Student: Which surface of the target does this antibody Fv cover? The target is the PID domain of human amyloid beta precursor protein binding family B member 1.

Target sequence: FAVRSLGWVEMTEEELAPGRSSVAVNNCIRQLSYHKNNLHDPMSGGWGEGKDLLLQLEDETLKLVEPQSQALLHAQPIISIRVWGVGRDSGRERDFAYVARDKLTQMLKCHVFRCEAPAKNIATSLHEICSKIMAERRNA

Starting Fv: VH: EVQLVESGAEVKKPGSSVKVSCKASGYTFDLYVMHWVRQAPGQGLEWMGGIFPARGKAYYAQKFQGRVTITADESTSTAYMELSSLRSEDTAVYYCARKPLDNPIGMDVWGQGTTVTVSS VL: QSALTQPASVSGSLGQSVTISCTGTSSDVGRLGDVSWYQQHPGKAPNLMIYETERYVGVSNRFSGSKSGNTASLTISGLQAEDEADYYCSSELDLNRAVFGGGTKLTVL

A model of the two together, with the target as the first chain:
């Protein structure tokens, strides 16, 4: 999937509660999508705000890859993703977000991306992979 | 604002079929699994199957395999459950319930239920 | 036959606590998947109360969920008359499939 990073927003555990997390994730998408923050974020380890990326779902991992060099910039185990979302407002169907805890800072970060294609394509692929992982773990 | 509205009560004869509709509003229909759960009088909840509309893929409980067909129409945000070869033990309330795709929280919104009575 | 085992009924007095268990069946040597708890009052659709150990939005903090091994539990503290209902656990087989327990009738004395 071809995407552009829009950066990230810090989240709280309370915002991830069942029934609340969808609104909270969409607020993060709204916050970054409307502010037109397309500038590169040097604090994001080379894949921050404004960076064009390939988002790949393979080996039970969400991978962020530099398009020209194919360098792996970030690997997110799909099991470590707390929630994900697609922009719900009209005109934001290309915005995708996922929430994970940063290993270094222990901060919950909602990472937001502008997709070249409809963001639901990432969401539906994540659903299928997560469903398979859950079924395998239940039976192990 | 999120609502699931099911079709009206039905009275059916043994051996016939019933098709219950579930119209969704207030959310992005194709991004949520739609489940069908039934409850016979005085009995517990029984999962029948579900559909993932974005892929058009349906899943069925083994008990109902071959008798139930679950479909969805994304253009109308409506899911359907059809149960064939009806018997008296299929008399039940039939619920649709949605499950978020992007947030594992269970079945968070339910339809009001459709009463199906199977009698001769 | 229910895939999950719940007690058929439990009772408790006003202000007391009760715990409802949910266990994978002996014929299913697999673990419980993610567990949800639903409350159902007569003539109404079920309401989602708990997902795993977390309350659904708007659910009273008198309700709590726990899970250990192949058993999940719903605990209701400070029992009120309105808590008298049927309670169901559900286990996700995967993100597309689920099973329900047989249900537990809670009587408030």
């Amino acid at each position: 999937f071809a995407v552009r990073s829009l950066g990230w927003v810090e989240m709280t555990e309370e915002e991830l509660a069942p029934g609340r997390s969808s609104v909270a994730v969409n607020n993060c998408i709204r916050q970054l999508s409307y502010h037109k923050n397309n500038l590169h974020d040097p604090m994001s380890g080379g894949w921050g705000e404004g960076k064009d990326l390939l988002l790949q779902l393979e080996d039970e991992t969400l991978k962020l890859v530099e398009p020209q060099s194919q360098a792996l910039l970030h690997a997110q185990p799909i099991i470590s993703i707390r929630v994900w979302g697609v922009g719900r407002d009209s005109g934001r169907e290309r915005d995708f977000a996922y929430v994970a805890r940063d290993k270094l800072t222990q901060m919950l970060k909602c990472h937001v991306f502008r997709c070249e294609a409809p963001a639901k394509n990432i969401a539906t692929s994540l659903h299928e992979i997560c469903s398979k992982i859950m079924a395998e773990r239940r039976n192990a | 604002e999120v609502q699931l509205v099911e079709s009206g009560a039905e009275v059916k004869k043994p051996g016939s079929s019933v098709k219950v509709s579930c119209k969704a509003s207030g959310y992005t229909f194709d991004l949520y699994v739609m489940h069908w759960v039934r409850q016979a009088p005085g009995q517990g909840l029984e999962w029948m199957g579900g559909i993932f509309p974005a892929r058009g893929k349906a899943y069925y409980a083994q008990k109902f395999q071959g008798r139930v067909t679950i479909t969805a129409d994304e253009s109308t945000s409506t899911a359907y459950m059809e149960l064939s070869s009806l018997r008296s033990e299929d008399t039940a309330v039939y619920y649709c319930a949605r499950k978020p795709l992007d947030n594992p929280i269970g079945m968070d919104v339910w339809g009001q239920g459709t009463t199906v009575t199977v009698s001769s | 036959q229910s895939a999950l085992t719940q007690p058929a009924s439990v009772s408790g007095s006003l202000g007391q606590s009760v715990t409802i268990s949910c266990t994978g069946t002996s014929s299913d040597v697999g673990r419980l998947g993610d567990v949800s708890w639903y409350q159902q009052h007569p003539g109404k659709a079920p309401n989602l109360m708990i997902y795993e150990t977390e309350r659904y939005v708007g659910v009273s903090n008198r309700f709590s969920g726990s899970k250990s091994g192949n058993t999940a539990s719903l605990t209701i503290s400070g029992l009120q008359a309105e808590d008298e209902a049927d309670y169901y656990c559900s286990s996700e087989l995967d993100l597309n499939r689920a099973v329900f327990g047989g249900g537990t009738k809670l009587t408030v004395l």

Tutor: It covers one face of a long helix, from Lys120 to Arg138, a strand around Trp84 and a patch around Pro18. Binder residues carry H: or L: for the heavy or light chain, target residues have no prefix, and numbering is sequential along each chain. All structures and outcomes here are computed, with no experimental check.

Student: What does H:Leu101→Ile do?

Tutor: It is predicted to boost binding. In CDR-H3, leucine touches only His127, whereas isoleucine lies against Ala123, Thr124 and His127. Branching nearer the backbone probably fits this stretch of helix better. Next door, H:Asp102 gains a salt bridge with Arg88. This candidate becomes the baseline, the design that further mutations build on and are compared with.

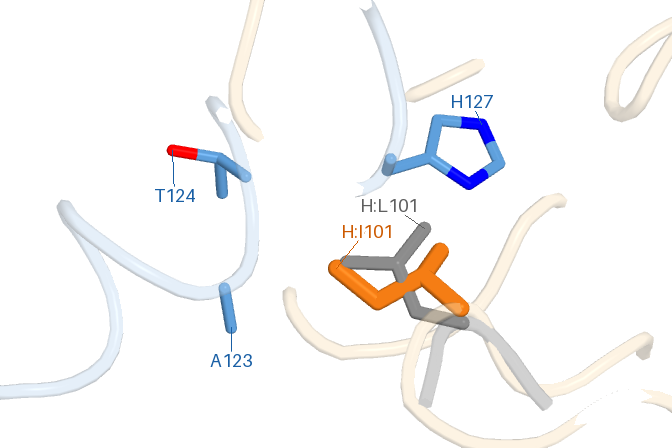
H:Leu101→Ile beside Ala123, Thr124 and His127, with the old side chain gray, the new one orange and target residues blue. Dashes in these pictures mark polar contacts in a single prediction; the text counts only contacts that most of the models share.

Student: And H:Ile105→Val/L:Gly30→Ile/L:Asp34→His/L:Leu93→Gln?

Tutor: Together they are predicted to be neutral, so the baseline stays. H:Val105 still meets Pro18, and L:His34 still meets Met134. L:Gln93 hydrogen-bonds to Arg138 but lacks leucine's packing, while L:Ile30 loses glycine's marginal contact there. Largely keeping the same partners may explain the tie.

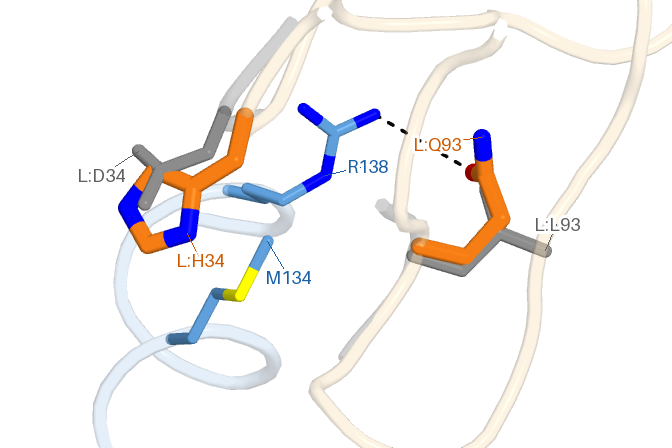
L:Leu93→Gln and L:Asp34→His with Met134 and Arg138.

Student: What about L:Arg31→Phe?

Tutor: This is predicted to diminish binding. The CDR-L1 arginine hydrogen-bonds through its backbone to Arg138 and also bonds to the backbone of Ala140. Phenylalanine instead rests against Met134, Arg137 and Arg138, apparently a poor exchange for polar contacts at the helix end.

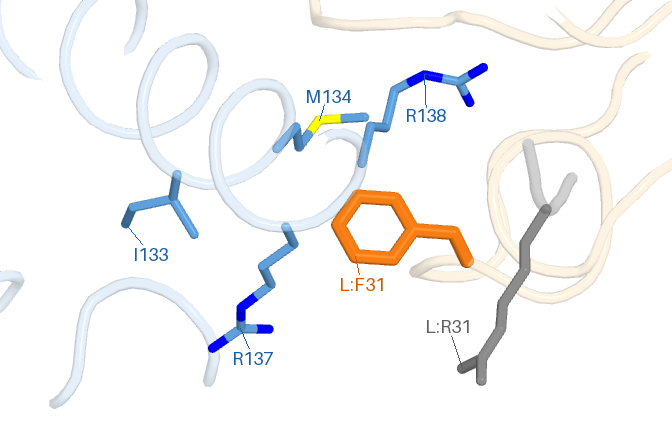
L:Arg31→Phe near Met134, Arg137 and Arg138, with the old binder overlaid on the new pose.

Student: How does L:Asp34→Gly fare?

Tutor: It is predicted to be neutral. This CDR-L1 position gives up its contact with Met134 and only grazes Arg138. L:Val29 now reaches Met134, which may compensate.

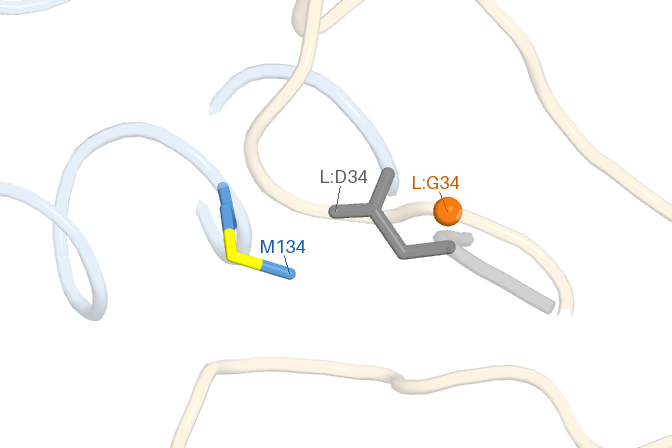
L:Asp34→Gly beside Met134.

Student: And L:Arg31→Asp?

Tutor: That mutation is predicted to be deleterious. Both of arginine's hydrogen bonds go, and aspartate finds no lasting partner. Taken with phenylalanine, this suggests that the site prefers a long, positively charged hydrogen-bond donor.

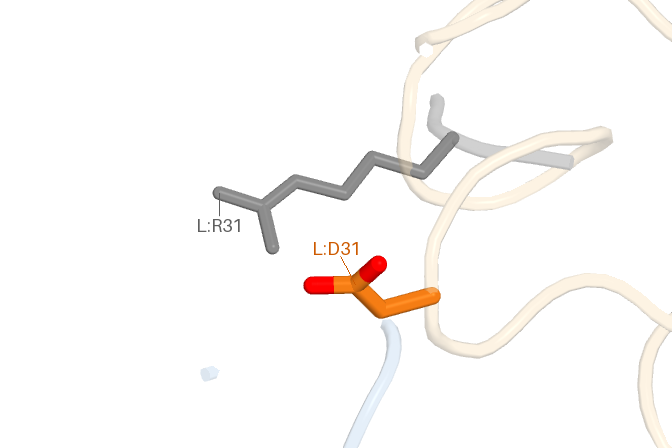
L:Arg31→Asp, with the old binder overlaid on the new pose and no target residue near enough to draw.

Student: What happens with L:Asp34→Tyr?

Tutor: Binding is predicted to be essentially unchanged. Tyrosine sits against Met134 as aspartate does, so the aromatic ring seems to add little.

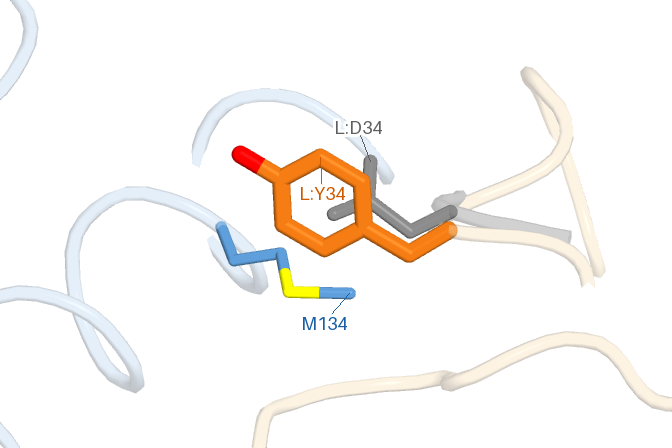
L:Asp34→Tyr beside Met134.

Student: What about H:Ala54→His/H:Asp102→Ile/L:Arg31→Phe/L:Tyr51→Ile?

Tutor: This candidate is predicted to diminish binding greatly. H:His54 makes fuller contact with Thr124, and the framework residue L:Ile51 keeps Pro18. H:Ile102 touches Trp84 and Ala123 but loses the backbone hydrogen bond to Trp84 and the Arg88 salt bridge. L:Phe31 loses arginine's bonds and merely brushes Arg137. That mutation is unfavorable alone and probably contributes, but the others' shares cannot be separated.

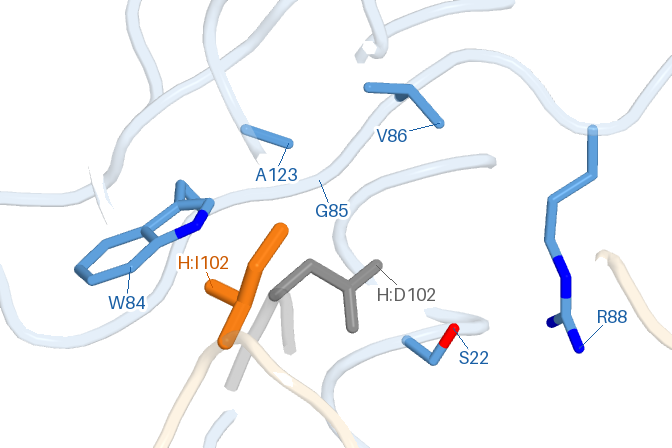
H:Asp102→Ile with Trp84, Arg88 and Ala123 among its neighbors.

Student: And H:Asp102→Met alone?

Tutor: It is predicted to be neutral. Methionine loses the Arg88 salt bridge, but keeps the backbone bond to Trp84 and lies along Trp84 and Gly85. Main-chain pairing with the strand may matter more here than charge.

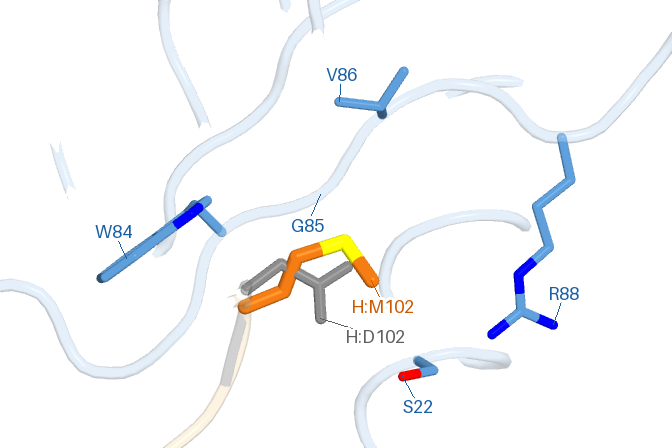
H:Asp102→Met near Trp84, Gly85 and Arg88.

Student: What does H:Arg55→Leu do?

Tutor: It is predicted to leave binding about the same. This CDR-H2 arginine forms a salt bridge with Glu128, whereas leucine simply nestles against Thr124 and Glu128. H:Lys57 takes over the salt bridge, plausibly covering the loss.

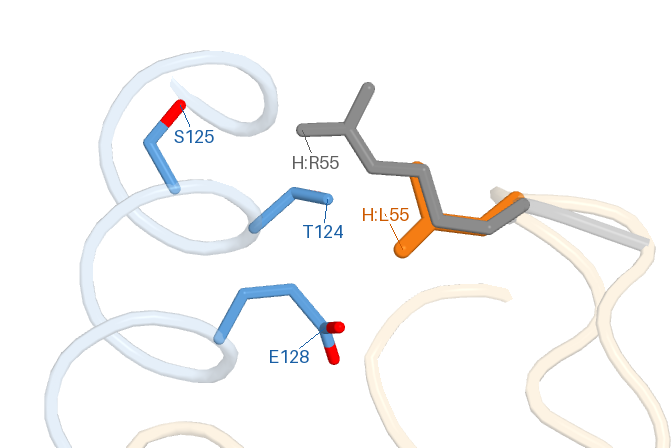
H:Arg55→Leu with Thr124, Ser125 and Glu128.

Student: How about L:Leu32→Phe?

Tutor: The change is predicted to be deleterious. In CDR-L1, leucine hardly reaches Arg138, while phenylalanine settles against Arg137. Elsewhere, H:Ile101 loses Ala123 and L:Arg31 loses Ala140. The ring may shift the binder, though the contacts give no clear cause.

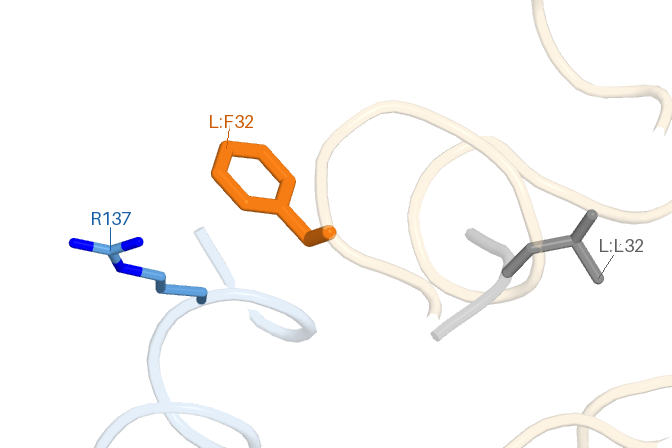
L:Leu32→Phe beside Arg137, with the old binder overlaid on the new pose.

Student: And L:Leu95→Thr?

Tutor: It is predicted to diminish binding slightly. This CDR-L3 leucine spans His127, Cys130, Ser131 and Met134. Threonine adds hydrogen bonds to His127 but no longer reaches Met134, so the larger nonpolar side chain seems to suit this patch better.

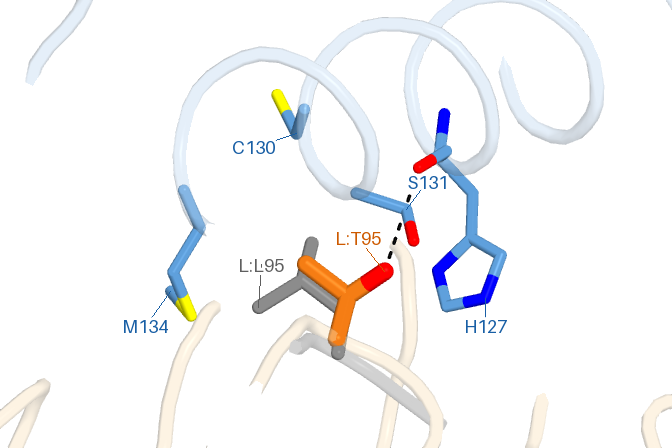
L:Leu95→Thr against His127, Cys130, Ser131 and Met134.

Student: What about H:Arg55→Asn?

Tutor: This one is predicted to be deleterious. A hydrogen bond to Glu128 replaces both the salt bridge and the packing. Since leucine is tolerated, losing the charge is unlikely to be the whole reason; asparagine may also cover the helix too poorly.

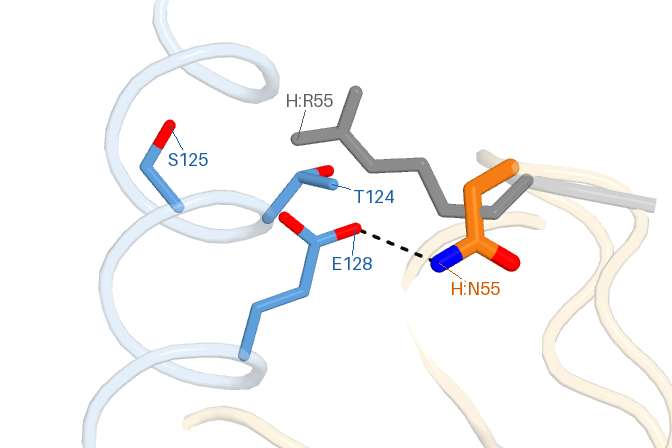
H:Arg55→Asn with Thr124, Ser125 and Glu128.

Student: How does H:Asp102→Gly fare?

Tutor: It is predicted to be slightly beneficial. Glycine gives up the Arg88 salt bridge and the packing against Trp84, yet keeps the backbone bond, and H:Asn103 gains a hydrogen bond to Ser21. Glycine's flexibility may help the loop settle against the strand. This becomes the baseline, retaining H:Ile101.

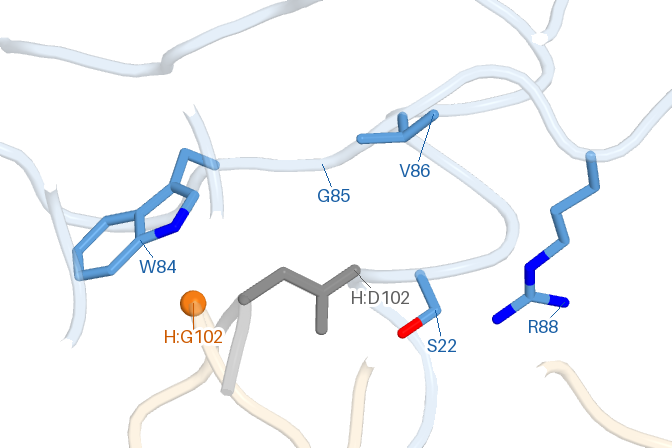
H:Asp102→Gly near Ser22, Trp84 and Arg88.

Student: And H:Asn103→Glu/L:Gly33→Tyr/L:Glu54→Lys/L:Ala98→Leu?

Tutor: The set is predicted to boost binding slightly, and becomes the baseline. H:Glu103 keeps the hydrogen bonds to Ser21 and Ser22 and adds a salt bridge with Arg88. L:Tyr33 leans on Arg138, which glycine only skims. In CDR-L2, L:Lys54 keeps Pro18 and pairs with Glu13, although it sits near the like-charged Arg82. Neither residue at L:98 makes steady contact, and H:Arg55 loses its Glu128 salt bridge. The new charge pairs and packing may help, but no single mutation can take the credit.

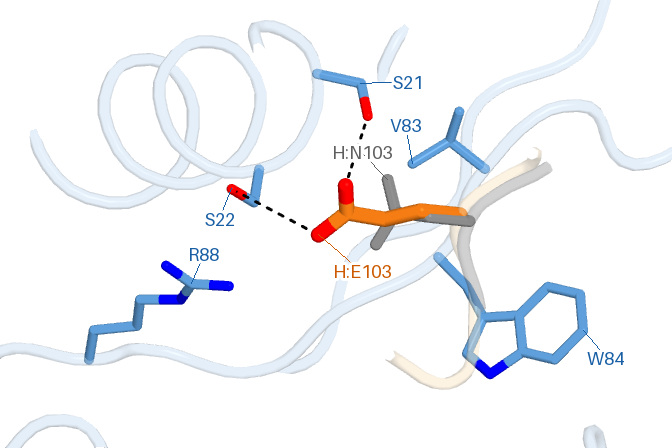
H:Asn103→Glu near Ser21, Ser22 and Arg88.

Student: What does L:Asp34→Lys do?

Tutor: It is predicted to be neutral, leaving the baseline in place. Both side chains only graze Met134, which probably explains why reversing the charge matters so little.

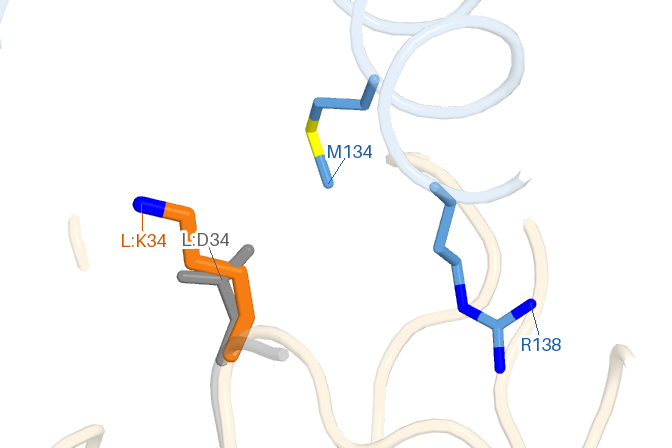
L:Asp34→Lys with Met134 and Arg138.

Student: Which design ranks highest overall?

Tutor: The one carrying H:Leu101→Ile/H:Asp102→Gly/H:Asn103→Glu/L:Gly33→Tyr/L:Glu54→Lys/L:Ala98→Leu. Together these are predicted to boost binding greatly over the start, with a confidently modelled interface.

Its sequence: VH: EVQLVESGAEVKKPGSSVKVSCKASGYTFDLYVMHWVRQAPGQGLEWMGGIFPARGKAYYAQKFQGRVTITADESTSTAYMELSSLRSEDTAVYYCARKPIGEPIGMDVWGQGTTVTVSS VL: QSALTQPASVSGSLGQSVTISCTGTSSDVGRLYDVSWYQQHPGKAPNLMIYETKRYVGVSNRFSGSKSGNTASLTISGLQAEDEADYYCSSELDLNRLVFGGGTKLTVL

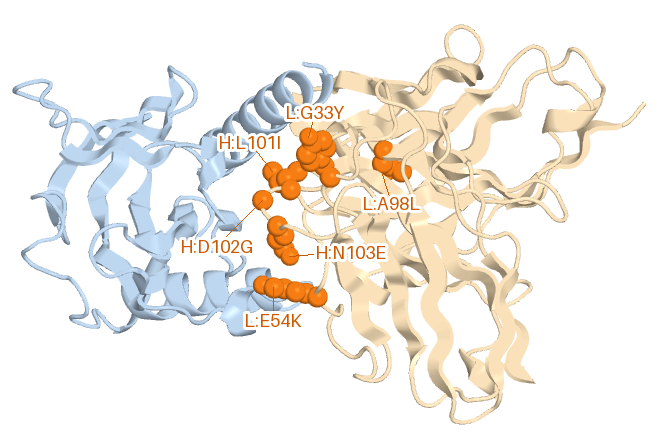
The whole final complex, with the target pale blue, the binder pale orange and side chains that differ from the start as orange spheres.

Student: So what does this target want from a binder?

Tutor: The predictions favor nonpolar coverage of the long helix, with isoleucine at H:101 and leucine at L:95, alongside H:Phe52. At the strand, they favor a backbone bond from H:102 to Trp84, for which glycine suffices. Glutamate at H:103 suits the nearby serines and Arg88, though its support comes only from a combined change. H:Ile105, L:Tyr51, L:Tyr56 and L:Val57 surround Pro18.

They also favor arginine at L:31 and a side chain that packs against Glu128 at H:55, while L:34 tolerates varied sizes and charges. They argue against phenylalanine or aspartate at L:31, phenylalanine at L:32, asparagine at H:55 and, more mildly, threonine at L:95.